# A nanobody against the ribonuclease VapC

The nanobody covered a mostly helical surface of the bacterial ribonuclease VapC, where hydrophobic side chains lay beside a short proline-containing loop and several charged groups.

Target sequence: MIVLDTNVLSETMKPDPDDRAMIWFRAQSRDRLFTTAITKVEMLYGLRTMEHSERKEKKSAVINAILNVDFAGKVLSFDRDAARRYAEIFASRKEAGRPIEEFDAMIAAIAQSKGAILATRNVKDFVNCDIEVVNPWAVS

Starting nanobody: EVQLVESGGGLVQAGGSLGLSCSASGLTFSSYDFGWYRQAPGKQREFVARIEDDGSTAYADTVKGRFTISRDNAKNTVYLQMNSLKPEDTAVYYCSSYLFLAVAYWGQGTLVTVSS

Predicted starting complex, target first:
Amino acid sequence: MIVLDTNVLSETMKPDPDDRAMIWFRAQSRDRLFTTAITKVEMLYGLRTMEHSERKEKKSAVINAILNVDFAGKVLSFDRDAARRYAEIFASRKEAGRPIEEFDAMIAAIAQSKGAILATRNVKDFVNCDIEVVNPWAVS
Amino acid sequence: EVQLVESGGGLVQAGGSLGLSCSASGLTFSSYDFGWYRQAPGKQREFVARIEDDGSTAYADTVKGRFTISRDNAKNTVYLQMNSLKPEDTAVYYCSSYLFLAVAYWGQGTLVTVSS
């Protein structure tokens, strides 16, 4: 199980995506790829703030297809187990003097609760979260 | 220059069938995934079907069992066979090509009108 953060999933939707990230992504079995309700929040919020346009209509259609078809049953919730792990991650990072952003802590907690690998560009944002992290841009 | 050109749209009675075609040029057809989206008047553009380079398909729930996507790599053409058409299938149908999950190119669209 590999959990994609928002930046990793968003790269697949760019008109000119980075080749390294795309090579990594194509090498993965699709049934192992998951995302989170937190990423869904970020994508739907981004759509909500766009002005009405054909560009918005096209982007909305693509994001909805990704979330509802490609990731059907694979958008992980922030549940009771994730909430417990969030409390430990957030407190531990604060005690270490390296506070973590709330959405990042929620994503890390979800990944930890599932024993999943987190795919992210920003590996240093997830230090000391007791999760395995991979950077799709760093593989060659 | 990449071009996707849809054809086969028109007026059809409810319960009828219609086949759409999408001719692609300016890309290596066998390396792309292709799909169909549609947009009814006053509605958001929505996913209909996708066919991957290996022939794998995906469908929106609203069209499963009625629509069939296929591809002919020799003709650089994608097809959408639409059966058991309903008035709610009335829309402009857009061919799309994918670079992985993202739509890289859009067609101009072809109008399908389903009358009762």

Numbering runs sequentially along each chain, without an antibody numbering scheme. In the starting design, the binder's CDR3 lay against target Thr12, Met13, Met22, Phe25, Val62 and Ile66. Its CDR2 formed salt bridges with target Arg30 and Asp70, and its framework covered a helix between target Glu54 and Val69.

All structures and outcomes were computed by comparing predicted interfaces, and none was measured. Each variant was built on the current lead, the best design up to that point, and judged against it.

## CDR3 and the hydrophobic patch

A102L scored below the starting design. The binder's Ala102 had made a backbone-to-backbone hydrogen bond with target Thr12 and rested against Met13. With leucine, the complex could not be placed reliably. A residue whose backbone lies so close to the target probably has little room for a larger side chain.

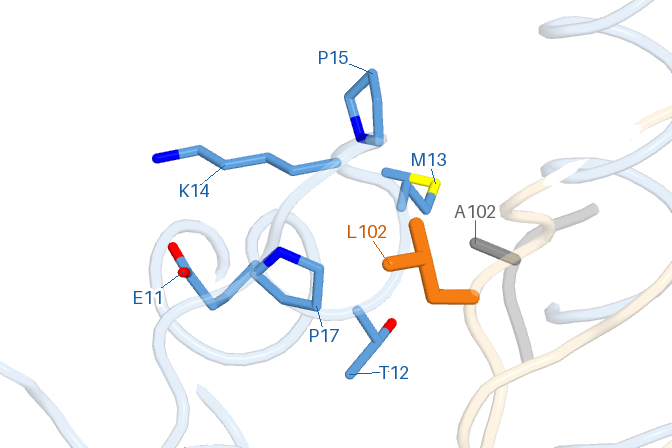
A102L near target Thr12, Met13 and Lys14, with the old side chain in gray, the new one in orange and target residues in blue. Dashes in these pictures mark polar contacts in a single prediction; the discussion ignores those that don't recur across predictions.

L101Q was predicted to impair binding. Leu101 in CDR3 had nestled against target Thr12, Ile66 and Asp70, whereas the glutamine variant had no dependable docked structure. A polar amide may be a poor substitute here, since burying it costs hydrogen bonds to water.

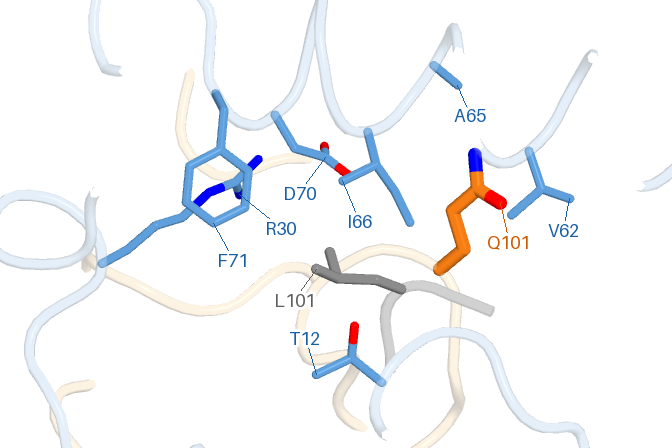
L101Q with target Thr12, Ile66 and Asp70.

V103I scored level with the starting design and was not kept. Isoleucine touched target Val62 just as valine had, so the extra carbon apparently fitted without adding much. Small shifts elsewhere, including a new salt bridge from binder Asp53 to target Arg26 and lost contact between binder Ala102 and target Met13, brought no net gain.

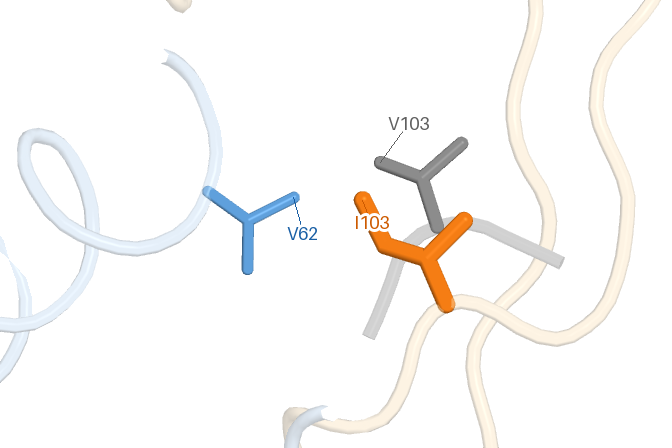
V103I beside target Val62.

Combining L99Y with V103I came out behind in the prediction. The binder's Leu99 had only grazed target Pro17 and Arg26, and the double mutant's position on the target was uncertain. Because V103I alone had been tolerated, suspicion fell on the tyrosine, although a joint effect remained possible.

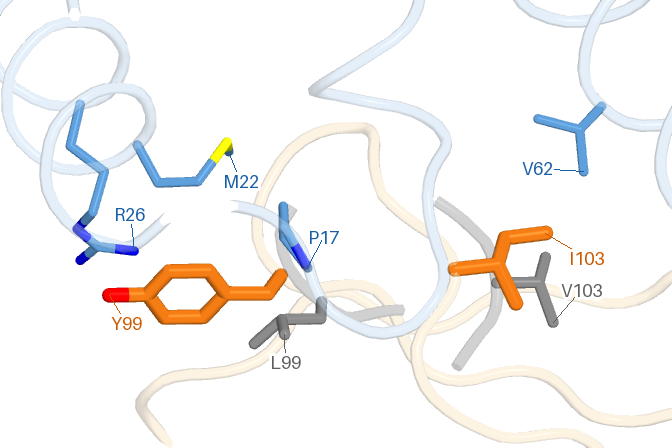
L99Y and V103I with target Pro17, Met22, Arg26 and Val62.

The pair L99R and A104L was predicted to improve binding and became the current lead. In CDR3, Arg99 made no lasting contact, while Leu104 reached target Pro15, which alanine had not. Binder Phe100 lost its contact with target Thr12. Leucine against a proline ring is a plausible hydrophobic gain, and arginine suits a solvent-exposed position, but neither mutation could be credited alone.

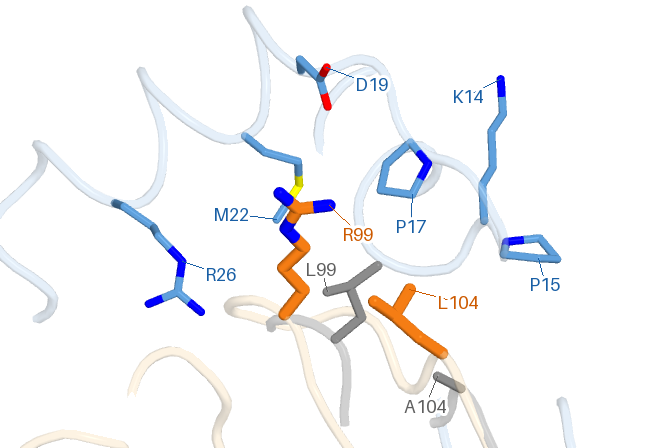
L99R and A104L with target Pro15, Pro17 and Arg26.

V103F scored far below the new lead. The binder's valine had sat against target Val62, but phenylalanine left the docking unresolved. A site that accepted isoleucine was probably too confined for an aromatic ring.

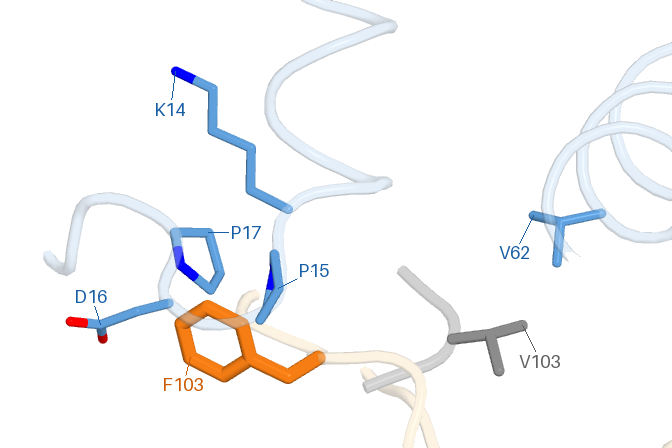
V103F laid onto the earlier design's pose, with target Pro15, Pro17 and Val62.

V103G was predicted to be severely damaging, and it too yielded no trustworthy arrangement. Glycine removed the side chain that had met target Val62 and may have loosened the loop. Taken together, the variants at this position suggested a need for a medium-sized aliphatic residue.

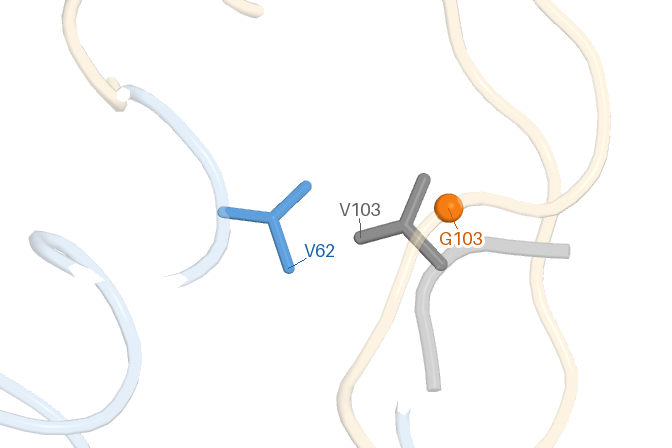
V103G beside target Val62.

A102I came out far behind the current lead. Alanine's hydrogen bond to target Thr12 and contact with Met13 gave way to an uncertain complex. As with leucine, crowding was the likely cause, perhaps aggravated by branching right next to the backbone.

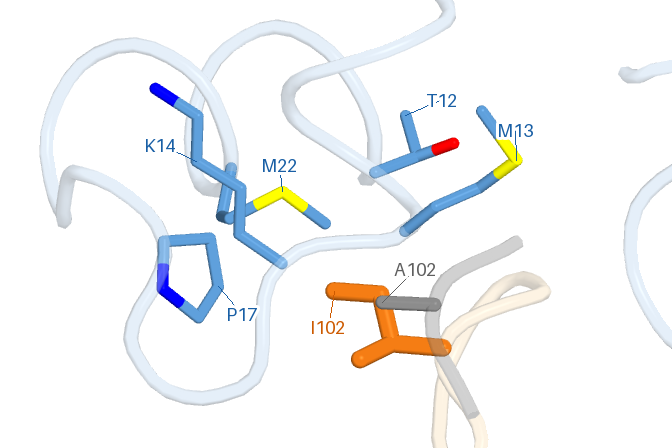
A102I with target Thr12, Met13 and Lys14.

L101I was predicted to impair binding greatly. In the current lead, binder Leu101 touched target Thr12 and Asp70, but its isomer could not be docked convincingly. Since isoleucine and glutamine had both scored lower, the site seemed to require leucine's shape as well as its hydrophobicity.

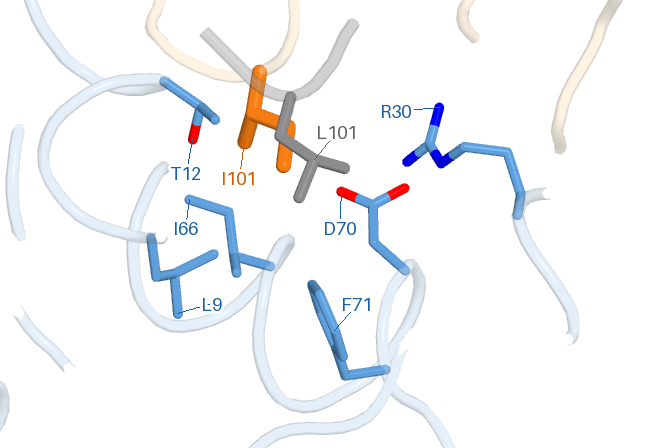
L101I with target Thr12, Ile66 and Asp70.

## Around target Arg26 and Arg30

Together, Y32R and D53V scored far below the current lead. The binder's Tyr32, in CDR1, had had no consistent partner, and Asp53, in CDR2, had just brushed target Arg26. The variant had no reliable binding geometry. Adding a positive charge and removing a negative one near the target's arginines could have been unfavorable, but the two effects were not separated.

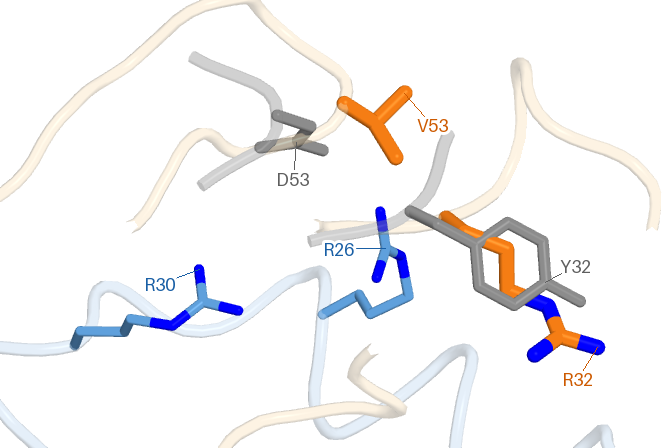
Y32R and D53V with target Arg26 and Arg30.

R99Y came out behind in the prediction. Tyrosine in this CDR3 position settled against target Met22 and Arg26, whereas arginine had touched nothing consistently. The added contacts did not explain the drop, but both variants carrying Tyr99 had now scored lower than their leads.

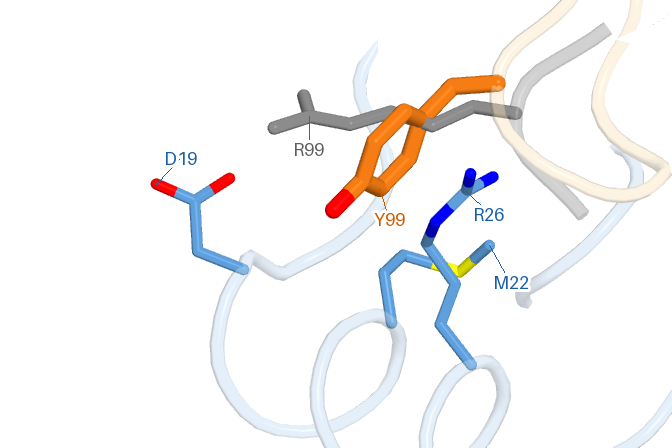
R99Y with target Asp19, Met22 and Arg26.

D54S was predicted to be advantageous and was carried forward as the current lead. Neither aspartate nor serine at this CDR2 position kept in contact with the target, so contacts offered no explanation. The effect may have been indirect, through the loop's shape or charge.

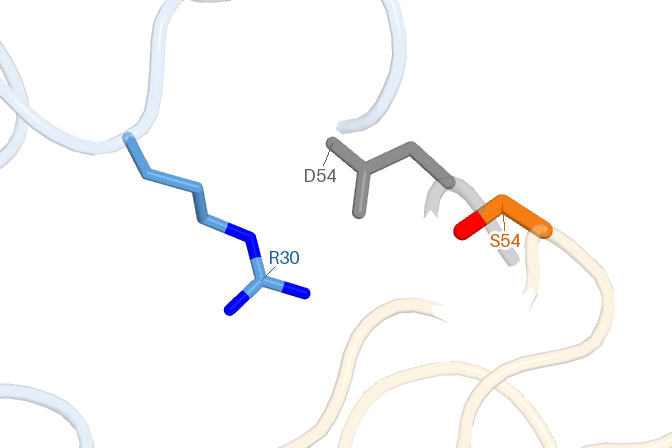
D54S with target Arg30.

## The edge of CDR2 and the tip of CDR3

Y59F left the prediction essentially unchanged and was not adopted. This CDR2 residue stayed clear of the target with or without its hydroxyl group, which fitted the neutral result.

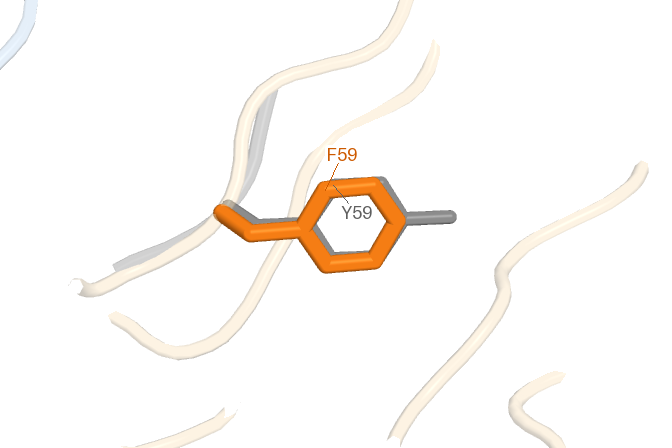
Y59F, with no target residue close enough to be drawn.

A102H scored below the current lead. Histidine hydrogen-bonded to the backbone of target Thr12 and Lys14 and lay against Thr12, Met13, Lys14 and Pro15. However, alanine's backbone-to-backbone bond was gone, binder Leu104 lost target Pro15, and binder Arg45 lost target Lys58. The larger residue apparently made room for itself at the expense of other contacts, consistent with a preference for alanine.

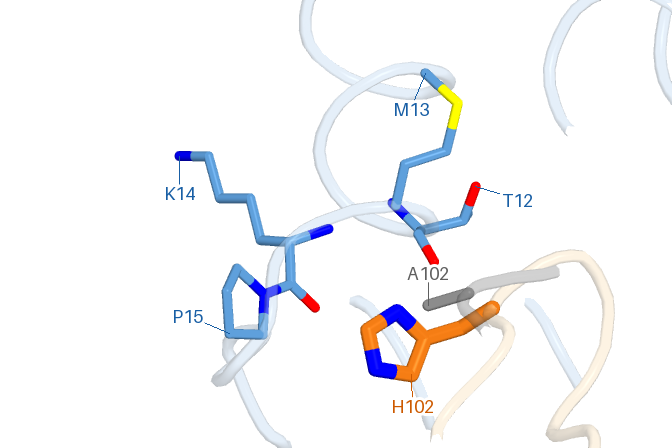
A102H with target Thr12, Met13, Lys14 and Pro15.

## The charges at target Arg30 and Asp70

E52F was predicted to impair binding. The binder's Glu52, in CDR2, had formed a salt bridge with target Arg30, while phenylalanine merely leaned on that arginine. Binder Asp33 took up a salt bridge with Arg30, but binder Arg99 came close to the similarly charged target Arg26, and binder Leu101 exchanged target Thr12 for Phe71. The rearrangement seemed not to make up for the original charge pair.

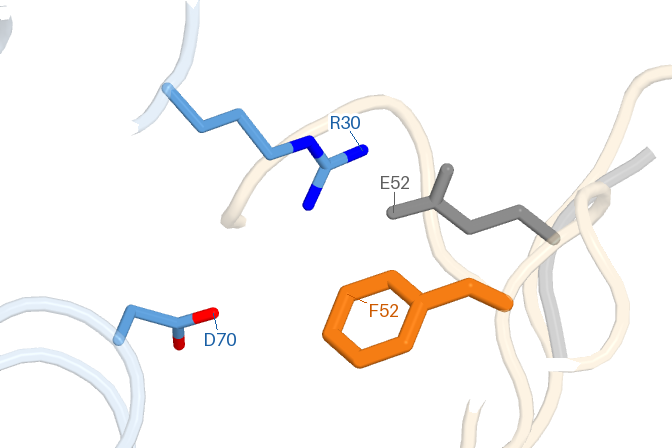
E52F with target Arg30 and Asp70.

Y98R scored far above the current lead and replaced it. Tyrosine at this CDR3 position had not engaged the target consistently, whereas arginine formed a salt bridge with target Asp70. Binder Trp106 also gained target Val62, while binder Arg45 lost target Lys58. Like charges drew close as well, with binder Arg98 near target Arg30 and binder Glu52 near target Asp70. The new salt bridge probably outweighed these repulsions because each of those residues also had an oppositely charged partner.

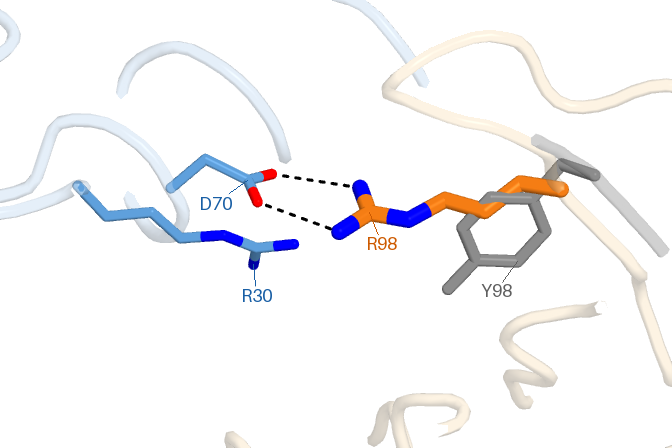
Y98R with target Arg30 and Asp70.

## The whole interface

The best design overall carried D54S, Y98R, L99R and A104L. It scored far above the starting nanobody, and its interface was predicted with confidence.

Final nanobody: EVQLVESGGGLVQAGGSLGLSCSASGLTFSSYDFGWYRQAPGKQREFVARIEDSGSTAYADTVKGRFTISRDNAKNTVYLQMNSLKPEDTAVYYCSSRRFLAVLYWGQGTLVTVSS

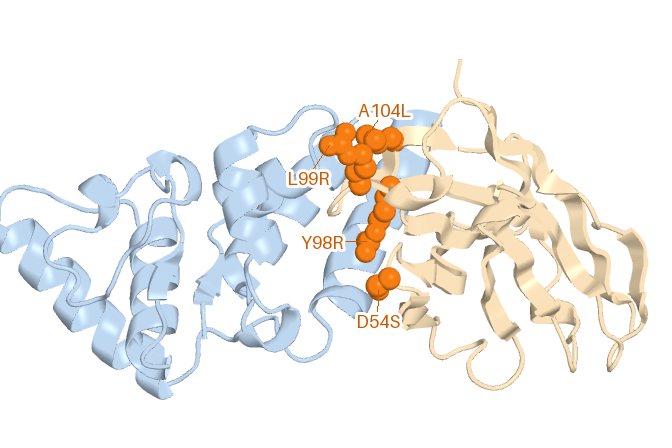
The final complex, with the target in pale blue, the binder in pale orange and the side chains that differ from the start as orange spheres.

The predictions favored a closely fitted hydrophobic CDR3. The binder's Leu101 met target Thr12, Phe25 and Ile66, Ala102 kept its backbone bond to target Thr12, and valine or isoleucine at position 103 covered target Val62. Binder Phe100, never varied, lay against target Pro17, Met22, Phe25 and Arg26. Binder Leu104 reached target Pro15, though it was only tested alongside Arg99.

Beside this core, the predictions favored complementary charges, with binder Arg98 and Arg50 facing target Asp70 and binder Glu52 facing target Arg30. Serine was preferred to aspartate at binder position 54, for no evident reason. The unmutated framework held the neighboring helix, with Tyr37, Phe47 and Trp106 supplying aromatic surface, Gln39 hydrogen-bonding to target Glu57, and Arg45 pairing with target Glu54.

The predictions argued against enlarging the binder's Ala102, putting glutamine or isoleucine at 101, glycine or phenylalanine at 103, or tyrosine at 99, and trading the acid at 52 for an aromatic ring. On this surface, matching shape and charge appeared to count for more than simply adding contacts.